# Reading a minibinder's interface with a DUF488 protein

The target is a bacterial DUF488 domain-containing protein.

Target sequence: MTTETIPLYTIGFTQRSAESFFETLRRHGVSRLIDVRANNTSQLAGFTKRDDLAYFLREIVGAEYHHLEFLAPTPELREMMKPGGGGWAAYEPRFLALLDERRVIEQLDRTFFTEQPCCLLCSERKAEHCHRRLVAEYLQRAWPELRIVHL

Starting minibinder: NEEAELRELALLSEEEKKEYYQHMIGAYRYLVKVARRKLRERGAPDSLFRELDRYEEKIDRADKEGTEEAYQKLRRAMLRFAARFYGKQ

Predicted complex (target, then binder):
Amino acid sequence: MTTETIPLYTIGFTQRSAESFFETLRRHGVSRLIDVRANNTSQLAGFTKRDDLAYFLREIVGAEYHHLEFLAPTPELREMMKPGGGGWAAYEPRFLALLDERRVIEQLDRTFFTEQPCCLLCSERKAEHCHRRLVAEYLQRAWPELRIVHL
Amino acid sequence: NEEAELRELALLSEEEKKEYYQHMIGAYRYLVKVARRKLRERGAPDSLFRELDRYEEKIDRADKEGTEEAYQKLRRAMLRFAARFYGKQ
């Protein structure tokens, strides 16, 4: 039985140059970027706006772009991270419950994540207090061959 | 669209706007750099490289001016750049 032999990357773009972002993906051989943001169409997302990001990934990295909105937090959950909202301690268990509620493991194709290098995308610079870490760990619990790498 | 972007920008402090503009200027420089590399790899004609040079000059000018007006003028130019060199569909 093999564990942690297939990489699953995560990345954020806040306080990160476009060069650092795309070159990091390219150097690690990422071939599928999986956007877990609730909102990927804001004009202020810059180079990570959905249509632009898909173009740049194809042209610069040679990577596919996928938006899996059902891995994103609800508006209610996003409000919990705002001042006065209870913070990460309140957020984490509620987000994990949401993944259970949505039957995420049953809805996802294991082969999609294991057949080529995937990377989860959200905005936060660090993964520590970001739902992308929770998603990665949730998938790894079901699919132990995944090795999580936060870029 | 430009109106939606201007409304979102109006919600930012002046410091936040400056950070956003610098971030986008950096992204535009990188995209021109990548376009130049691709043209070199395929042996493209000199006229296309001169077009890239003109876009770099537009980026440099906006960077030096540092005003919202200069940035918005650059943004419109970079939409044409993307259509031309990245084949926006």

Nothing here is measured: every structure and every effect on binding is a computed prediction.

## The binder's tail and position 38

Step 1. Is K88Y predicted to be affinity-enhancing, affinity-reducing or affinity-neutral?

Result: Affinity-neutral in the model, so the starting design remains the parent sequence, the best so far and the basis for the next mutation. Lys88, in the binder's tail loop, forms a salt bridge with target Asp52 and rests against target Tyr55. Tyrosine touches both and hydrogen-bonds to Asp52, so one polar contact seems to substitute for another.

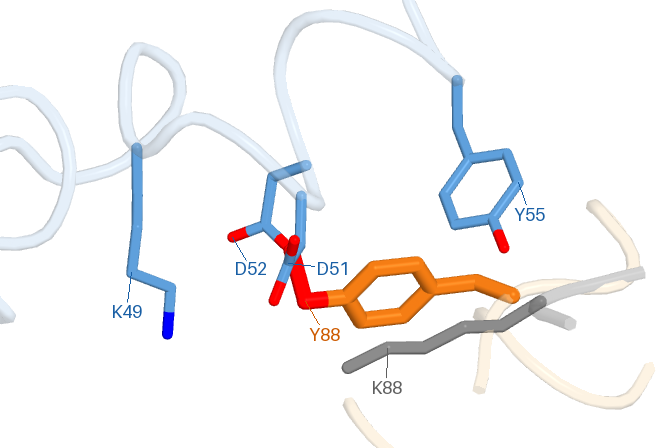
K88Y beside target Lys49, Asp51, Asp52 and Tyr55, with the old side chain in gray, the new one in orange and target residues in blue. Here and below, any dashes link polar atoms that lie close in one sampled model; some don't hold up in repeat predictions, and the text doesn't count them.

Step 2. Is predicted binding worse or better with K38E?

Result: Worse. Lys38, on the binder's second helix, forms a salt bridge with target Glu59 and hydrogen-bonds to its backbone. With glutamate there, the binder cannot be placed reliably, plausibly because two negative charges would face each other.

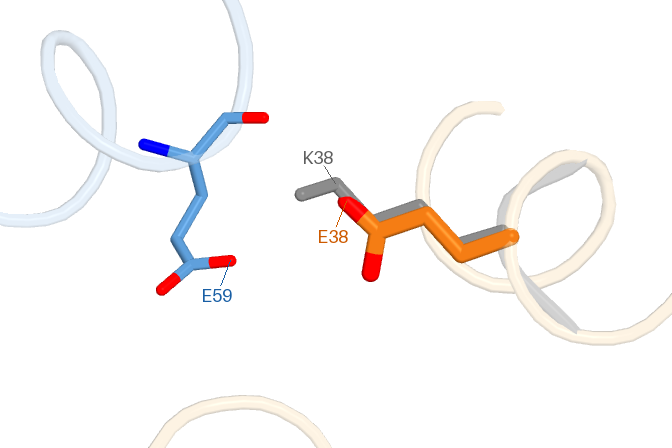
K38E near target Glu59, with the variant laid onto the parent's pose.

Step 3. K38N: keep or toss, going by predicted binding?

Result: Either. Modelled binding is about the same, and the parent sequence stays. Binder Asn38 makes no lasting contact with the target, so lysine's links to target Glu59 appear dispensable. That suggests glutamate's problem goes beyond the missing salt bridge.

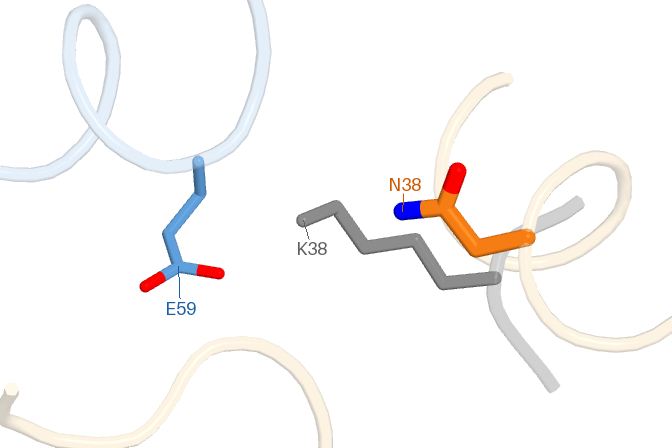
K38N beside target Glu59.

## The second helix and its surroundings

Step 4. Would a variant with L31R and K33R be expected to lose grip on the target?

Result: Yes, its predicted grip loosens greatly. On the binder's second helix, Leu31 lies against target Phe56, and Lys33 pairs with target Glu19. The variant has no dependable pose. K33R preserves the charge, whereas L31R brings one to a hydrophobic contact and is the likelier culprit, though neither is tested alone.

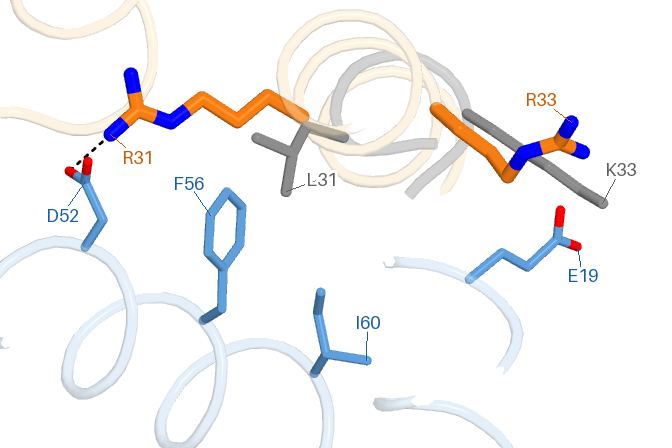
L31R and K33R with target Glu19, Asp52, Phe56 and Ile60.

Step 5. True or false: N1I with K38Y would boost predicted affinity.

Result: False; computed affinity goes down. The binder's Asn1 only grazes target Gln43, while its Lys38 engages target Glu59. After the mutations, the binder's placement is uncertain. Since asparagine is tolerated at position 38, tyrosine's bulk may be at fault, but N1I could also contribute.

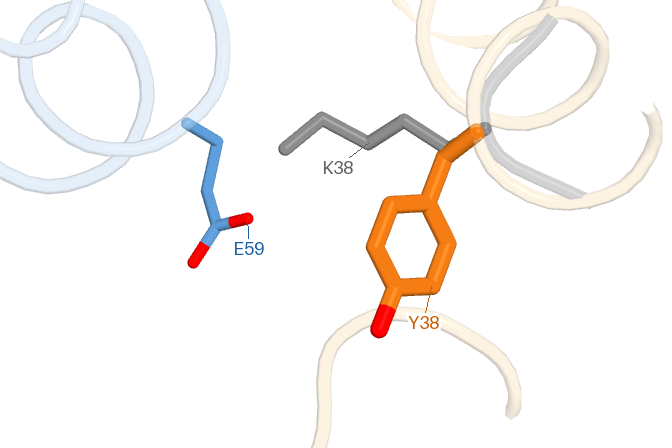
K38Y near target Glu59, with the variant superimposed on the parent's pose.

Step 6. How does A27Y classify: affinity-enhancing, affinity-reducing or affinity-neutral?

Result: Predicted to be strongly affinity-enhancing, and it becomes the parent sequence. Ala27, on the binder's second helix, touches only target Phe47. Tyrosine keeps that contact and reaches target Ala18 and Phe56, probably filling hydrophobic space that a methyl group leaves open. Elsewhere, binder Arg37 gains a salt bridge with target Glu23, while coming near the like charge of target Arg26, and binder Glu8 loses a hydrogen bond to the backbone of target Leu44.

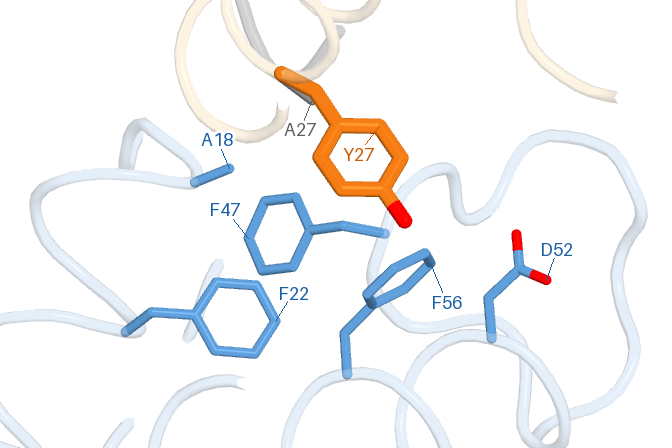
A27Y among target Ala18, Phe22, Phe47, Asp52 and Phe56.

Step 7. Does modelled binding get better or worse with Y20W and Y30N?

Result: Far worse. Both sit on the binder's second helix, where Tyr20 meets target Leu44. Binder Tyr30 spreads across target Ala18, Glu19, Phe22, Glu23 and Ile60, and hydrogen-bonds to Glu23. No trustworthy complex emerges for the variant. Asparagine is probably too small and polar to cover that surface, although the larger Trp20 may also fit poorly.

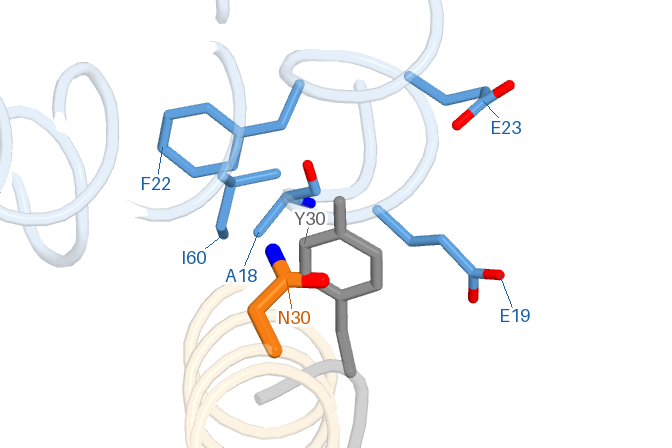
Y30N with target Ala18, Glu19, Phe22, Glu23 and Ile60.

Step 8. L12F plus L31F: keep or toss?

Result: Toss; predicted binding worsens sharply. In a binder loop, Phe12 contacts target Leu44 just as leucine does. Binder Phe31 extends beyond target Phe56 to Phe22, Phe47 and Ile60, but the binder's His23 loses Phe47 and its Tyr27 loses Phe56. The new ring may crowd out its neighbours, though the two mutations cannot be separated. More contacts at one position need not improve the whole interface.

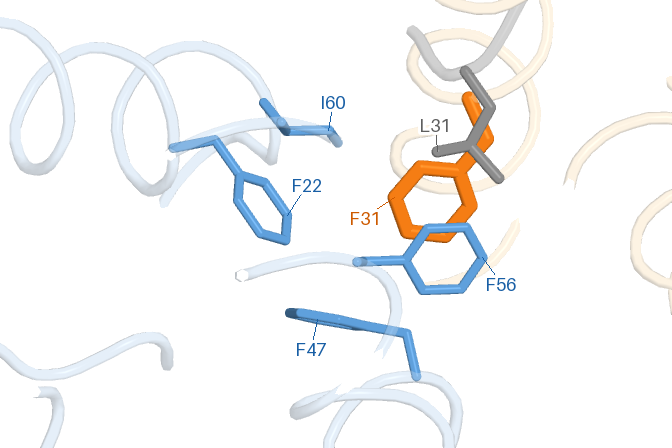
L31F among target Phe22, Phe47, Phe56 and Ile60.

## Where aromatic and acidic target residues meet

Step 9. If Y30F and K88I were made together, would the binder lose grip?

Result: Yes, its grip is expected to loosen. Binder Phe30 keeps most of tyrosine's packing but has no hydroxyl to bond with target Glu23, and binder Arg37 loses its salt bridge to that residue too. Binder Ile88 still touches target Asp52 and Tyr55, without the charge pairing. Each mutation removes a polar partner from an acidic side chain, so either could explain the decline.

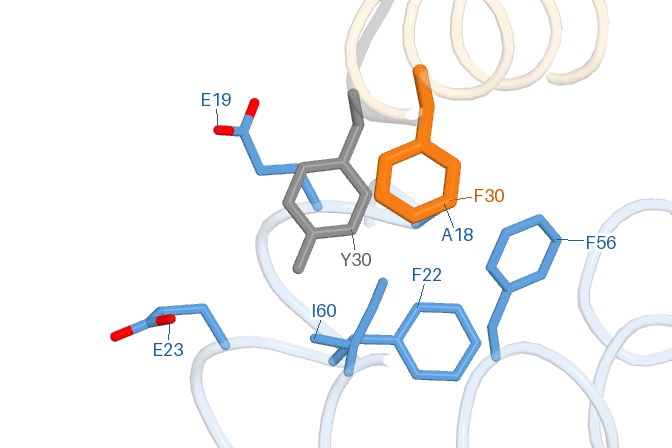
Y30F with target Ala18, Glu19, Phe22, Glu23, Phe56 and Ile60.

Step 10. True or false: K88Y would raise affinity now that the binder carries Tyr27.

Result: False; predicted affinity stays about level, and the parent sequence keeps Lys88. Tyrosine again exchanges the salt bridge with target Asp52 for a hydrogen bond, while preserving the packing against target Asp52, Tyr55 and Phe56. A positive charge seems optional here.

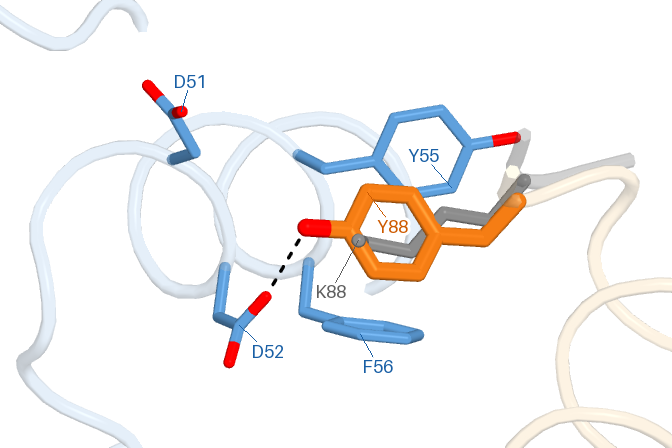
K88Y beside target Asp51, Asp52, Tyr55 and Phe56.

Step 11. Is L31K with K33A affinity-enhancing, affinity-reducing or affinity-neutral?

Result: Strongly affinity-reducing, by prediction. Lysine replaces the binder leucine that meets target Phe56, and alanine cannot continue the salt bridge to target Glu19. The model finds no convincing placement. As in step 4, a charge at position 31 accompanies a large loss, but position 33 changes on both occasions.

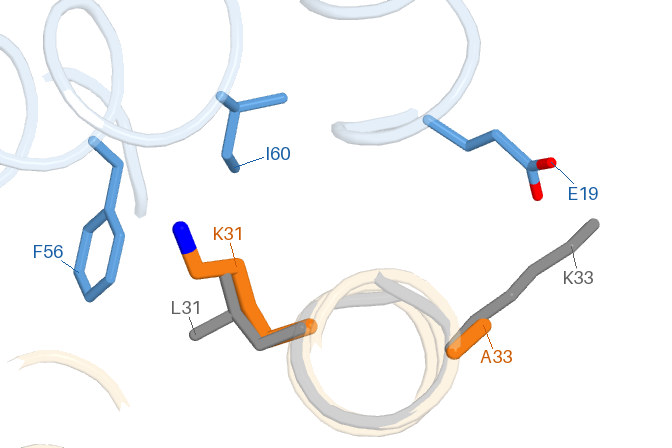
L31K and K33A near target Glu19, Phe56 and Ile60, with the variant laid onto the parent's pose.

Step 12. Is computed binding worse or better with K88F?

Result: Worse. Binder Phe88 lies against target Asp52, Tyr55 and Phe56, as lysine does, but offers Asp52 no polar bond. Binder Tyr27 picks up a hydrogen bond to Asp52, while binder Tyr30 loses its contacts with target Glu23 and Ile60. Tyrosine is tolerated at position 88 and differs only by a hydroxyl, which suggests that a polar tip matters.

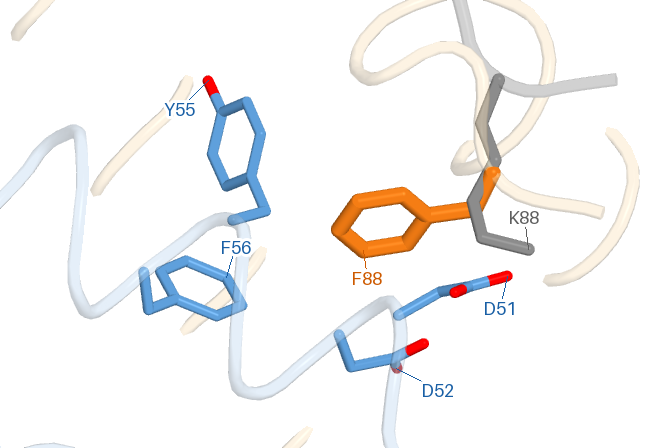
K88F with target Asp51, Asp52, Tyr55 and Phe56, with the parent binder laid onto the new pose.

## Across the face, from Gln43 to Glu59 on the target

Step 13. N1S with K38R: keep or toss, binding-wise?

Result: Keep; predicted binding improves, and both mutations join Tyr27 in the parent sequence. At the binder's N-terminus, Ser1 makes the backbone hydrogen bond to target Gln43 that Asn1 makes by this stage. In the outgoing parent, Lys38 only hydrogen-bonds to the backbone of target Glu59; Arg38 does so and adds a salt bridge. Binder Lys33 also settles against target Glu19. Arginine's broad charged group may serve both Glu59 contacts well, but its share of the gain is not isolated.

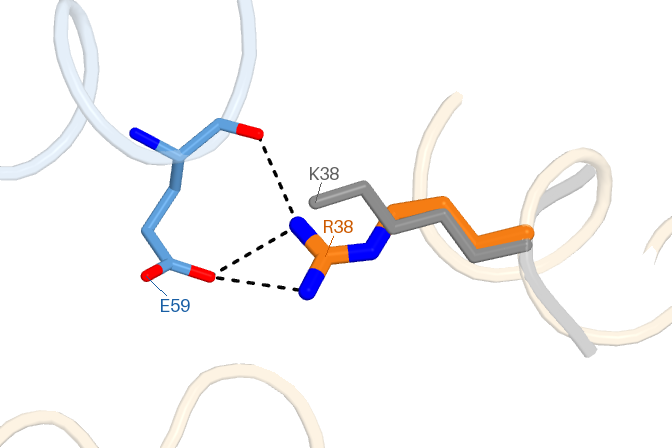
K38R beside target Glu59.

Step 14. Would A4D with Y30F loosen the binder's hold?

Result: Yes, the modelled hold weakens. On the binder's first helix, Asp4 touches target Gln43 as alanine does. Binder Phe30 retains target Ala18, Glu19, Phe22 and Ile60 but loses Glu23, hydrogen bond included. This echoes step 9 and points to the hydroxyl, although Y30F has a companion mutation each time.

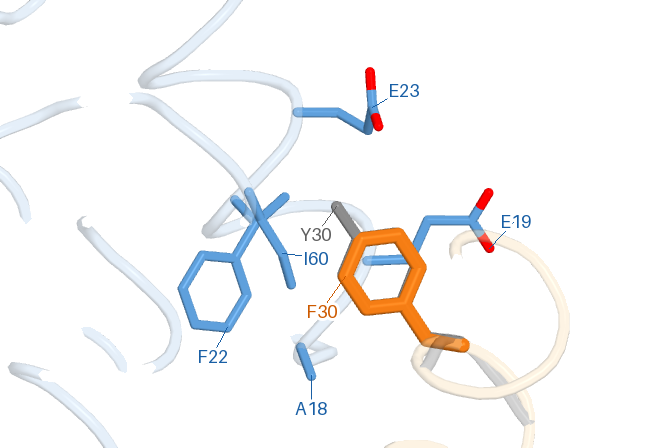
Y30F among target Ala18, Glu19, Phe22, Glu23 and Ile60.

Step 15. True or false: Y27K would increase affinity for the target.

Result: False; predicted affinity falls steeply. Binder Lys27 still reaches target Ala18 and Phe47, but not Phe56. Other contacts go too, including binder Met24 with target Gly46 and binder Val34 with target Ile60. A flexible, charged chain is probably a poor replacement for a broad ring among these phenylalanines.

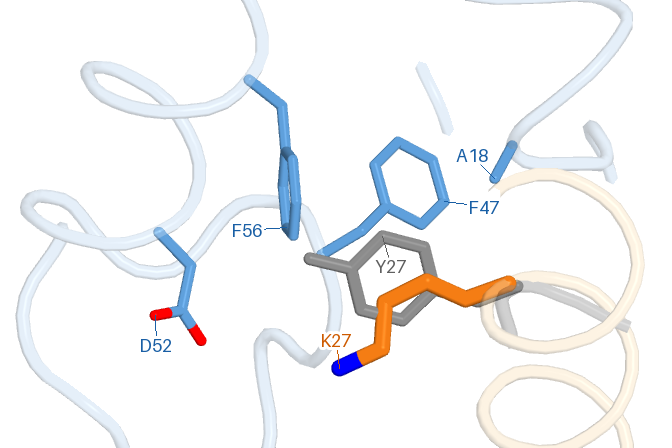
Y27K with target Ala18, Phe47, Asp52 and Phe56.

Step 16. Which describes E8G with R37L: affinity-enhancing, affinity-reducing or affinity-neutral?

Result: Affinity-reducing in the model. Glu8, on the binder's first helix, hydrogen-bonds to target Ser42 and the backbone of target Gln43, and lies against Gln43 and Leu44 in that loop. Glycine merely brushes Leu44 and tends to destabilise helices. On the second helix, Leu37 avoids the like charge of target Arg26 but gives up the salt bridge to target Glu23, leaving no stable contact. Either loss could matter.

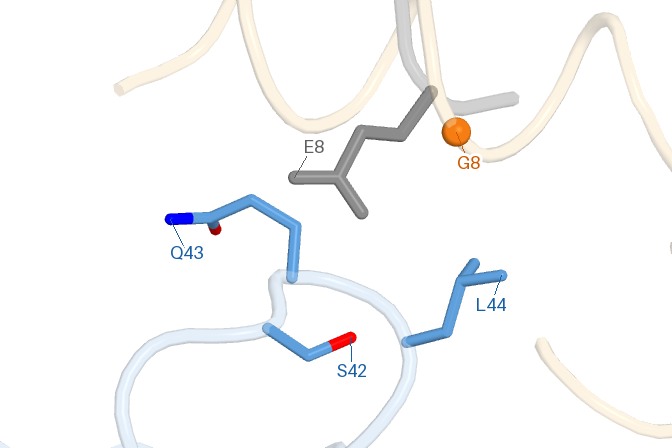
E8G beside target Ser42, Gln43 and Leu44.

Step 17. Is binding expected to be worse or better with L9P and Y86F?

Result: Far worse, as modelled. The binder shifts, with position 9 moving from target Leu44 to Gln43 and binder Glu8 losing its hydrogen bond to target Ser42. On the fourth helix, Phe86 keeps tyrosine's packing against target Phe56 and Glu59 and its backbone hydrogen bond to target Tyr55. Proline disrupting the first helix is therefore the likelier cause, though it is not tested alone.

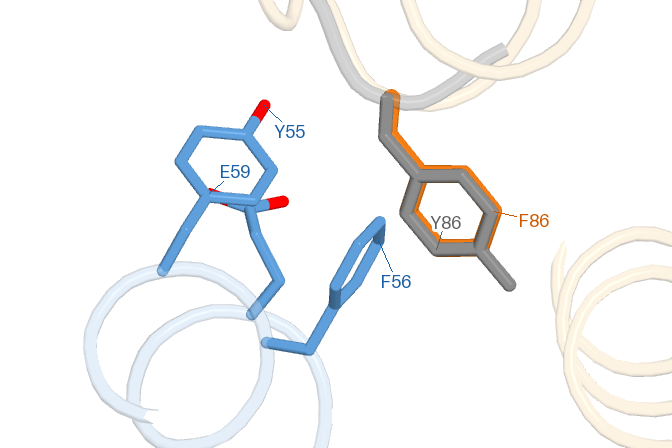
Y86F with target Tyr55, Phe56 and Glu59.

## The whole interface

The best design comes from step 13 and carries N1S, A27Y and K38R. It is predicted to bind far better than the starting design, with a confidently modelled interface.

Final sequence: SEEAELRELALLSEEEKKEYYQHMIGYYRYLVKVARRRLRERGAPDSLFRELDRYEEKIDRADKEGTEEAYQKLRRAMLRFAARFYGKQ

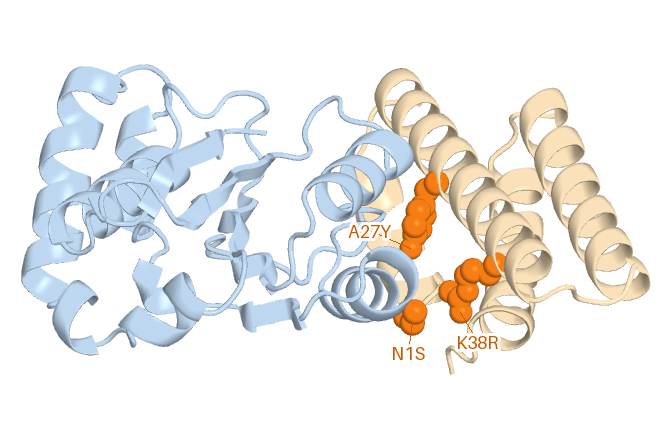
The final complex, with the target in pale blue, the binder in pale orange and side chains that differ from the start as orange spheres.

The predictions favor a binder whose second helix covers the target's hydrophobic patch of Ala18, Phe22, Phe47, Phe56 and Ile60. Tyrosine at binder position 27 has the clearest support, far outperforming both alanine and lysine. Paired mutations suggest keeping a moderately sized hydrophobic residue, leucine, at 31, and tyrosine at 30, where the hydroxyl reaches target Glu23.

Around that patch, the predictions favor polar partners for the target's acidic residues: lysine or tyrosine at binder position 88 for Asp52, and probably arginine at 38 for Glu59. The best design also retains Lys33 and Arg37 opposite target Glu19 and Glu23, and holds Glu8 and Leu9 against the target loop from Ser42 to Leu44.

They disfavor lysine at binder position 27, glutamate at 38 and phenylalanine at 88. Less certainly, because those mutations come in pairs, they also argue against charge or extra bulk at 31, removing the hydroxyl at 30, and glycine or proline in the first helix.